The target is PrgE from Lactococcus, annotated as a type III secretion system protein.

Target sequence, possibly a single domain: MGSYKKHEGVREKKEHKMFAEGVHEGTIKFVKLTKSSSGSDMMSLLVEGKEGEGAFYNLAFSPDNIEASEDFMNYILSSIEDNGVEIPDLDFGYNKDTAQFLKDKAVYIRIKQTTYKGKIDGKIEAFLNQEEFDDEEWDEELD

Starting 81-residue minibinder: MSERERRFEEFVREARRLLRERARREGLSESERRRVERYLEWYMAEYAGSPELDALISPEGSKKSAEKVVDIMFEIFEESR

Predicted starting complex, target first:
């Protein structure tokens, strides 16, 4: 055997599990109220999968995109409702009550994988209602 | 490698360095540090194809932005304790 070689420094940490392309069940583990790089209000959601996957989804709330922001929020809420949760009468948007409600809620998500510098990233493309999730899950099994 | 890609890689390395320094300073275990690093990797993956990336890695703001990103990662970690 060769001579002893001391291990110095911190080893490169293992690559984290990314969601595979397709539809998944997930849980909103954390919601952070923050600002985008351009200064817009932004809600950052951490969604974790059942097998240790994770992805952040950033929802911006800007005056130029108010209708789109409302649509995205409604898709998230519809996914939560279809996972068995009654949706309360809250002012859903960029506020602490919304963030507190979303935390720990089960959702359905669609993942689109992209390649960046030879690495595969799993990005949340959409939050899905039950009908969309079931339909797309069935299509994936036919492939 | 493009200048944008080079700046992004430098930004991620700086954020990881700041994260590790804070983890050491605060006495995080190896598993706790890996958990915070996992959050950082997922967070940066969201930016990799985003138009917001350019502002994050700009020469004018990148150091402050790296500190802010690391602060967010530790806020998530502390809330999940």
């Amino acid at each position: 055997m060769g001579s002893y070689k001391k291990h110095e420094g911190v080893r490169e940490k293992k690559e984290h599990k990314m969601f595979a392309e397709g539809v998944h069940e997930g849980t909103i583990k954390f919601v952070k109220l923050t600002k985008s790089s351009s200064g817009s209000d932004m809600m950052s959601l951490l969604v974790e999968g059942k097998e240790g996957e994770g992805a952040f989804y950033n929802l911006a709330f800007s005056p130029d995109n108010i209708e789109a922001s409302e649509d995205f929020m409604n898709y998230i809420l519809s996914s939560i409702e279809d996972n068995g949760v009654e949706i309360p009468d809250l002012d859903f948007g960029y506020n602490k009550d919304t963030a507190q409600f979303l935390k720990d809620k089960a959702v359905y998500i669609r993942i689109k994988q992209t390649t960046y510098k030879g690495k595969i990233d799993g990005k949340i493309e959409a939050f899905l209602n039950q009908e969309e999730f079931d339909d797309e899950e069935w299509d994936e099994e036919l492939d | 490698m493009s200048e944008r890609e080079r700046r992004f890689e430098e930004f991620v390395r700086e954020a990881r360095r700041l994260l590790r320094e804070r983890a050491r300073r605060e006495g995080l275990s190896e598993s706790e540090r890996r958990r915070v690093e996992r959050y950082l990797e997922w967070y940066m993956a969201e930016y990799a194809g985003s138009p917001e990336l350019d502002a994050l890695i700009s020469p004018e703001g990148s150091k402050k932005s790296a500190e802010k990103v690391v602060d967010i990662m530790f806020e998530i970690f502390e809330e999940s304790r």

The site is a set of strands presenting target F30, L46 and F56, bordered by loops carrying H16, S37 and K117. Binder helices 2 and 4 cover the strands, while helices 1 and 3 reach the edges. All structures and outcomes here are computed predictions, and none has been confirmed by experiment. Each candidate mutates the baseline, the best binder so far, and is compared with it.

## Candidate 1: E79F

E79F leaves the modelled interaction about the same. On helix 4, phenylalanine rests against target F30 as the glutamate does, and also reaches target K103. The extra contact brings no clear benefit, so E79 stays.

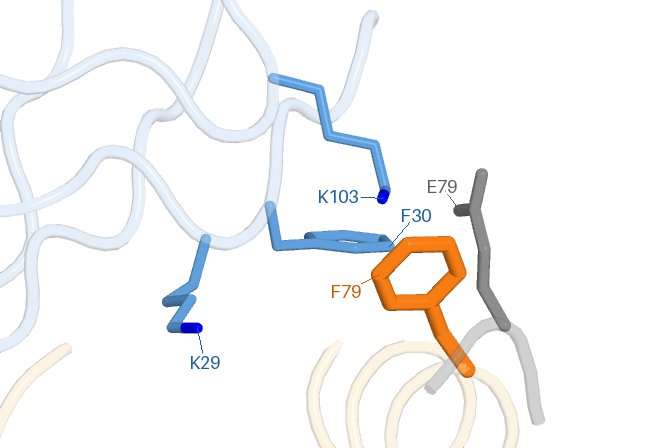
E79F near target K29, F30 and K103, with the old side chain gray, the new one orange and target residues blue. Here and below, any dashes link polar atoms that lie close in one sampled model; a bond that most other predictions lack is treated as absent in the text.

## Candidate 2: E41K+E52D

With E41K+E52D, the modelled interaction gets much weaker. In the baseline, binder E41 (helix 2) touches target H16, and binder E52 (helix 3) hydrogen-bonds to target S37. The mutant cannot be placed reliably, so contacts cannot explain the loss or assign it to either mutation.

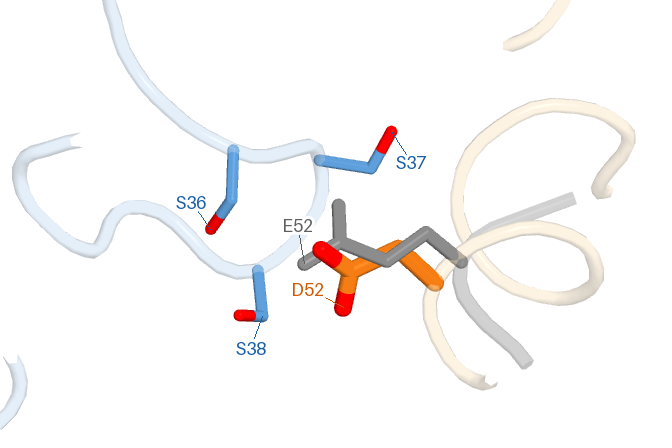
E52D beside target S36, S37 and S38.

## Candidate 3: W42Y

W42Y weakens the modelled interaction. This helix 2 tryptophan lies against target M18, L46, E53, G54 and F56 and hydrogen-bonds to the G54 backbone. The mutant's placement is uncertain, but tyrosine's smaller ring probably cannot fill the same space.

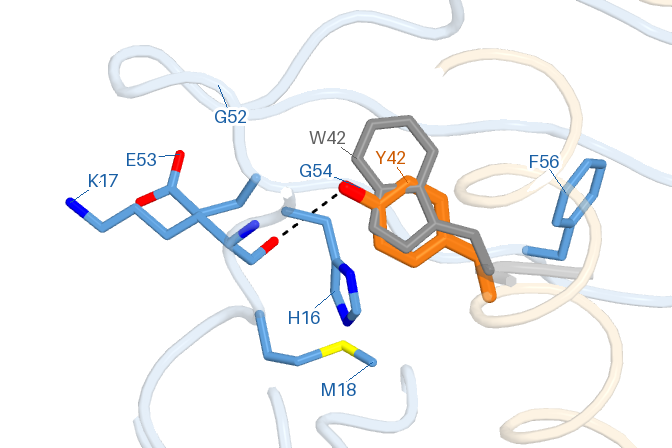
W42Y among target M18, E53, G54 and F56.

## Candidate 4: I72M

I72M makes the modelled interaction much stronger. Isoleucine on helix 4 touches target K32, whereas methionine also reaches F30, suggesting that a longer, flexible chain fits this surface better. Contacts shift elsewhere too, including a new salt bridge from binder E41 to target K119. This becomes the baseline.

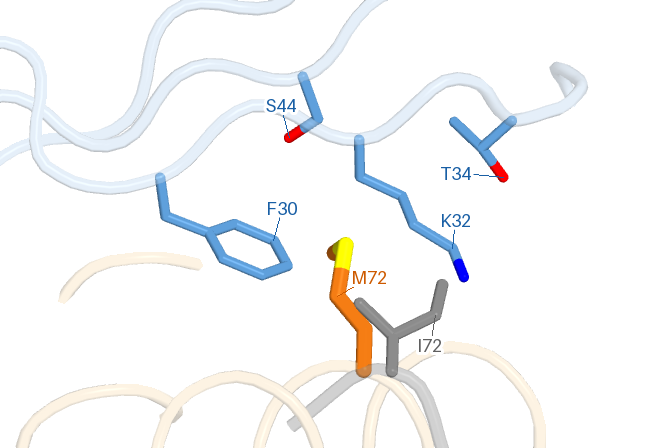
I72M with target F30, K32, T34 and S44.

## Candidate 5: E52D

E52D alone has little effect on the modelled interaction. In this baseline neither acid holds a lasting contact with the target, so shortening the chain has little to disturb. E52 stays.

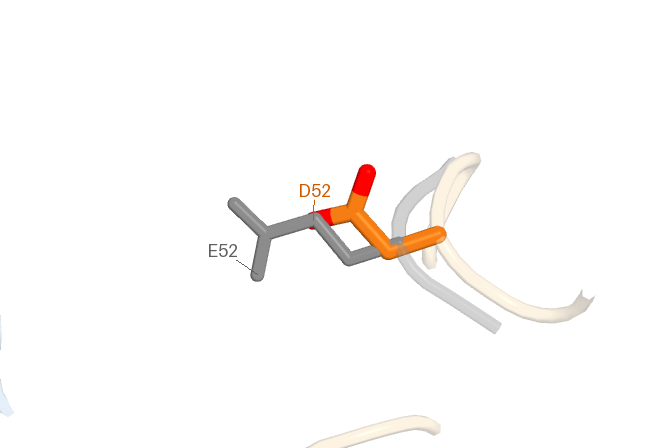
E52D, with no target residue near enough to draw.

## Candidate 6: E9I+Y39H

The modelled interaction is far weaker with E9I+Y39H. On helix 1, isoleucine still touches target K117 but gives up glutamate's salt bridge to it and hydrogen bond to target Y116. On helix 2, histidine keeps tyrosine's contact with target L46 through a smaller, more polar ring. Either change could be responsible.

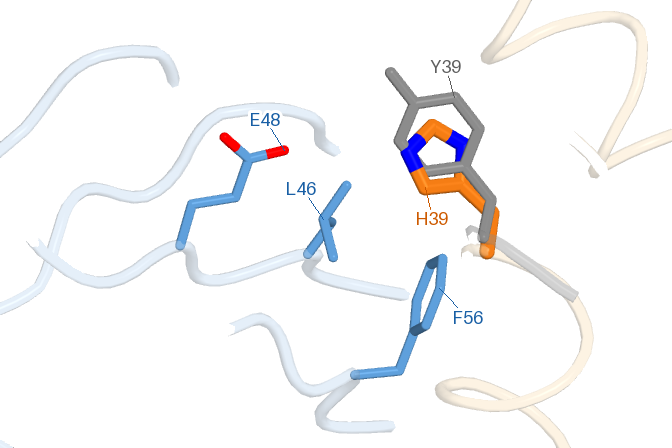
Y39H near target L46, E48 and F56.

## Candidate 7: R38A+I76V

R38A+I76V strengthens the modelled interaction. Alanine on helix 2 keeps the contact with target H16 but not E15, and binder R35 now meets H16 too. Valine on helix 4 covers target F30 and F56 as isoleucine does. Smaller side chains may let the helices settle better, though their separate effects are unknown. Both carry forward.

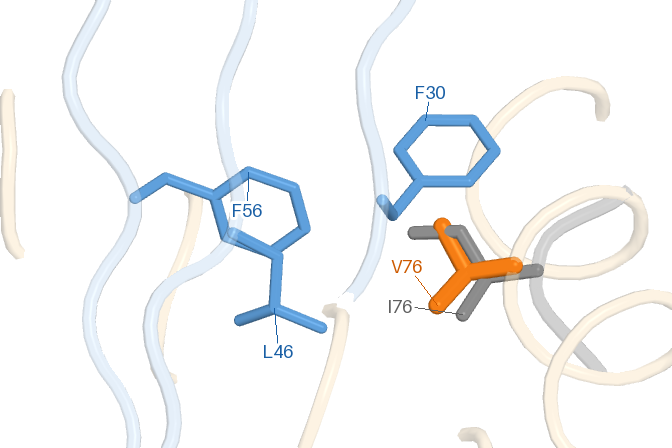
I76V facing target F30, L46 and F56.

## Candidate 8: W42L+Y43Q

W42L+Y43Q sharply weakens the modelled interaction. Leucine loses tryptophan's contacts with target M18, L46 and E53, along with hydrogen bonds to the K17 and G54 backbones. Glutamine stays against target F56 and adds hydrogen bonds to S44 and N58. These apparently cannot make up for removing two aromatic side chains from helix 2.

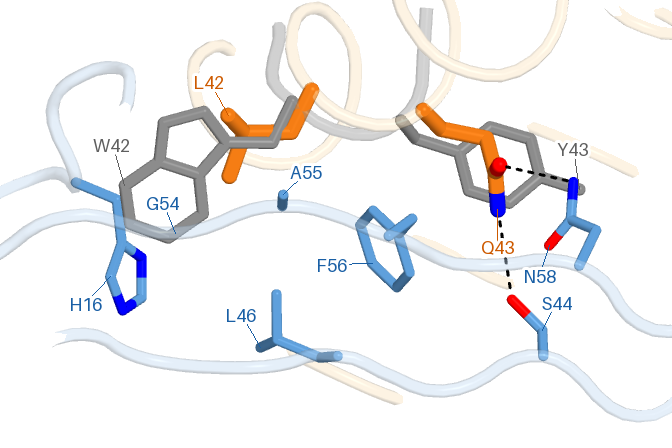
W42L+Y43Q with target H16, S44, G54, F56 and N58.

## Candidate 9: S80L

With S80L, the modelled interaction gets stronger. Serine at the end of helix 4 has no stable partner, while leucine lies against target K29, plausibly using the hydrocarbon stretch of the lysine to extend the nonpolar interface. L80 joins the baseline.

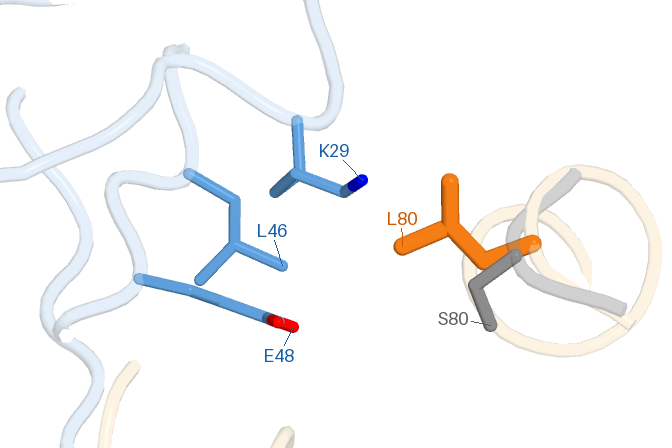
S80L near target K29, L46 and E48.

## Candidate 10: A45S

A45S gives a weaker modelled interaction. Serine on helix 2 keeps alanine's contact with target D121 and adds M18, while binder E46 loses target F56. One possible cost is burying a hydroxyl that gains no hydrogen bond to the target.

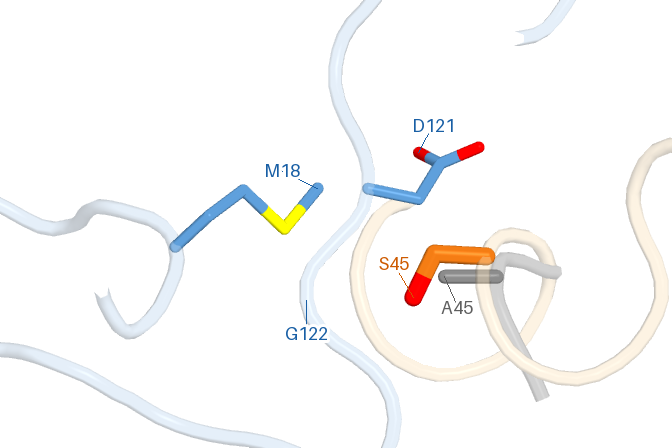
A45S beside target M18, D121 and G122.

## Candidate 11: Y39T

The modelled interaction weakens with Y39T. Tyrosine lies against target L46, whereas threonine touches F56 instead. The short, branched side chain probably leaves L46 less well covered, and Y39 stays.

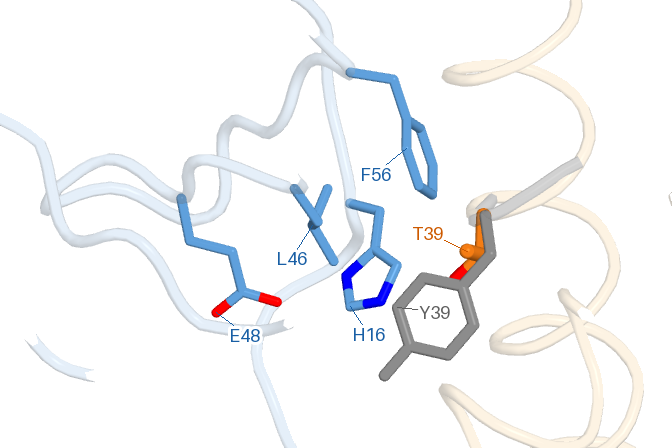
Y39T with target H16, L46, E48 and F56.

## Candidate 12: Y47Q+S65N

Y47Q+S65N makes the modelled interaction stronger. Tyrosine on helix 2 only grazes target S37, M42 and N58, and glutamine just brushes N58. On helix 4, asparagine comes within reach of target S37, where serine has no lasting contact. The gain may be indirect, since binder E46 and E52 gain hydrogen bonds to target N58 and S36, respectively. Neither mutation is tested alone, and both are kept.

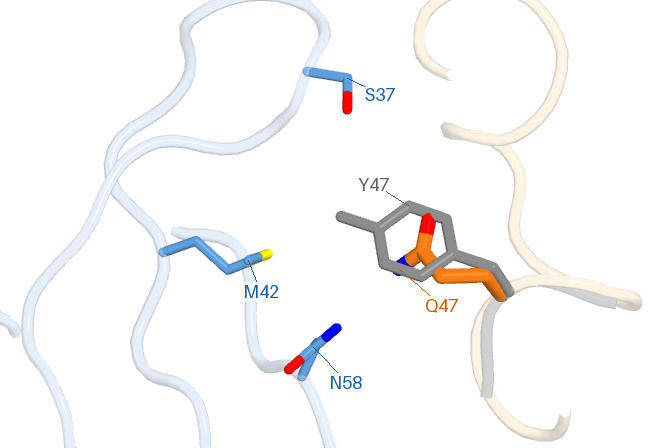
Y47Q near target S37, M42 and N58.

## Candidate 13: Y43F

After Y43F, the modelled interaction is essentially unchanged. Both rings sit against target F56, which suggests that the hydroxyl contributes little. The baseline keeps Y43.

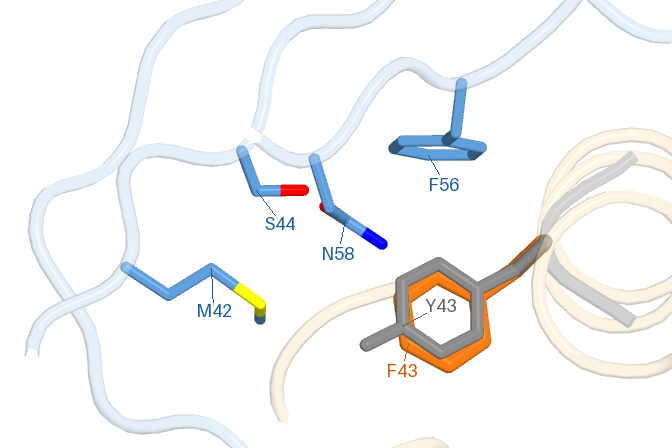
Y43F with target M42, S44, F56 and N58.

## Candidate 14: E5K+E9K

E5K+E9K leaves the modelled interaction much weaker. Binder E5 only skims target Y116, but E9 hydrogen-bonds to it and forms a salt bridge with target K117. Neither lysine holds a contact. Reversing the charges on helix 1 probably turns attraction to this lysine-bearing edge into repulsion.

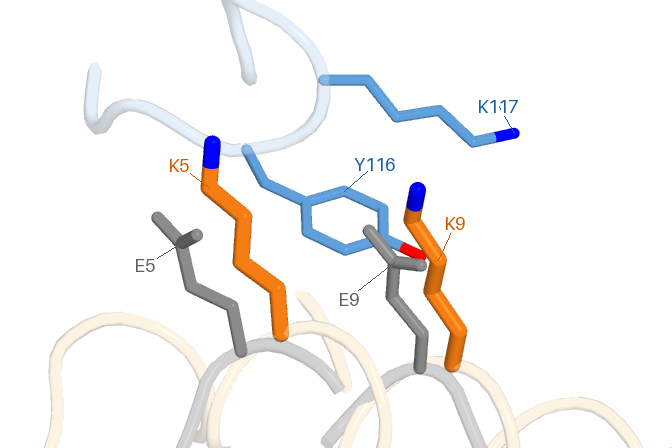
E5K+E9K with target Y116 and K117.

## Candidate 15: E52D

On the current baseline, E52D barely changes the modelled interaction. Binder E52 now hydrogen-bonds along target S36, S37 and S38. Aspartate keeps the backbone bonds and trades the S36 hydroxyl for that of S37, so either acid seems to suit these serines. E52 stays.

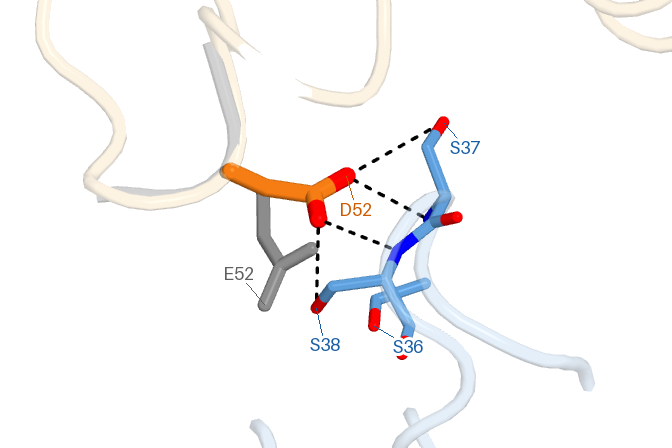
E52D alongside target S36, S37 and S38.

## Candidate 16: E41R+E52D

The modelled interaction holds about level with E41R+E52D. Arginine replaces the salt bridge to target K119 with one to D121, touches M18 and hydrogen-bonds to the I120 backbone. Binder D52 again engages the serines. Having both charges nearby on the target may explain why this reversal is tolerated. Neither mutation is kept.

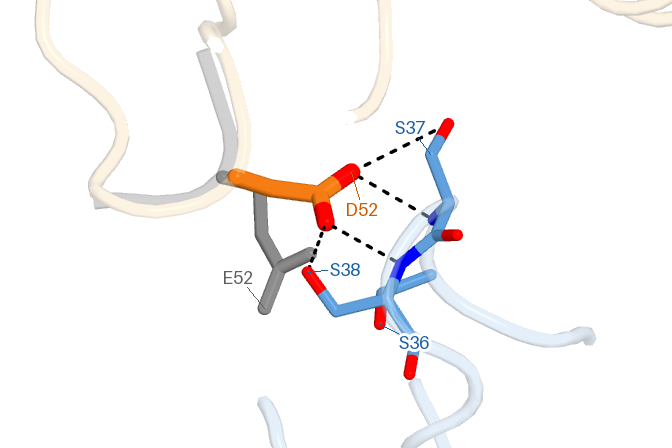
E52D next to target S36, S37 and S38.

## Candidate 17: E52D+K63E

E52D+K63E makes no clear difference to the modelled interaction. Aspartate bonds to target S37 and S38 as before, and binder position 63 on helix 4 has no regular partner with either charge. The baseline stands.

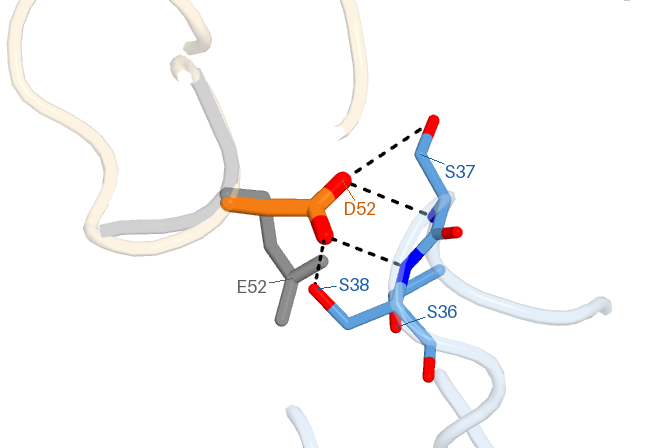
E52D near target S36, S37 and S38.

## Candidate 18: L40F+V69T

With L40F+V69T, the modelled interaction stays much the same. These positions on helices 2 and 4 make no sustained target contact before or after, which fits the result. Neither mutation carries forward.

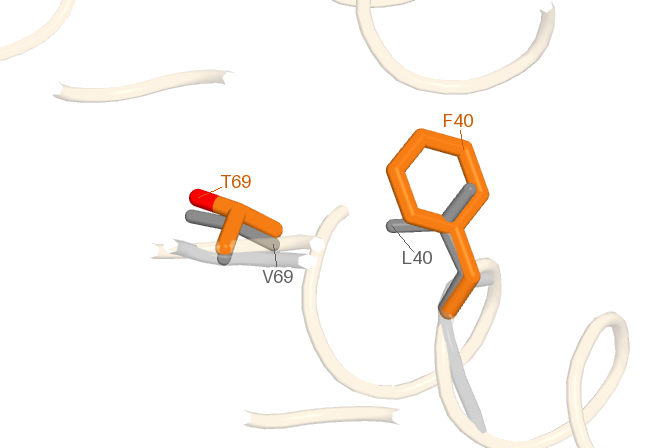
L40F+V69T, with no target residue close enough to show.

## The overall best

Candidate 12 ranks best, carrying R38A+Y47Q+S65N+I72M+I76V+S80L. Its interface is confidently predicted, and its modelled interaction is much stronger than that of the start.

Final sequence: MSERERRFEEFVREARRLLRERARREGLSESERRRVEAYLEWYMAEQAGSPELDALISPEGSKKNAEKVVDMMFEVFEELR

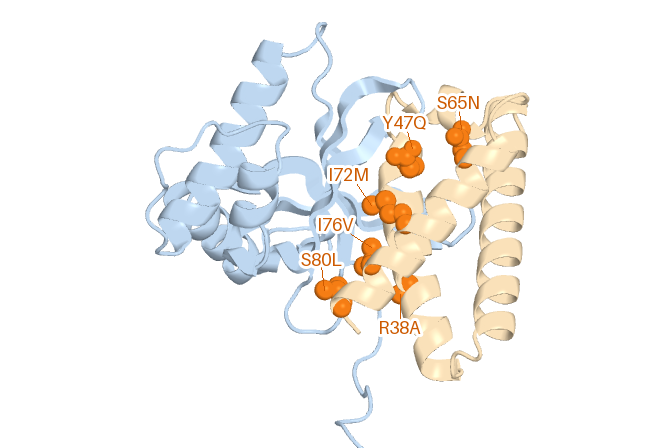
The final complex, with the target pale blue, the binder pale orange and side chains that differ from the start as orange spheres.

## What this target wants

The predictions favor broad nonpolar cover over the target's strands. On helix 2, that means tryptophan at 42, spanning target M18, L46 and F56 while bonding to backbone. Around it they favor tyrosine at 39 against target L46, either tyrosine or phenylalanine at 43, and alanine at 45. On helix 4, methionine at 72 gives the largest isolated gain, and leucine at 80 extends the cover to target K29. Binder A38 with V76, and Q47 with N65, are supported only as pairs.

At the edges, the predictions favor glutamate at binder position 9, facing target Y116 and K117, although it is only ever changed alongside another residue. Either acid serves at 52, beside the target's serines.

The changes to avoid are smaller side chains at binder positions 39 and 42, serine at 45, and lysines at 5 and 9 together. Position 41 calls for caution: alongside E52D, lysine is strongly disfavored and arginine tolerated, but on different baselines.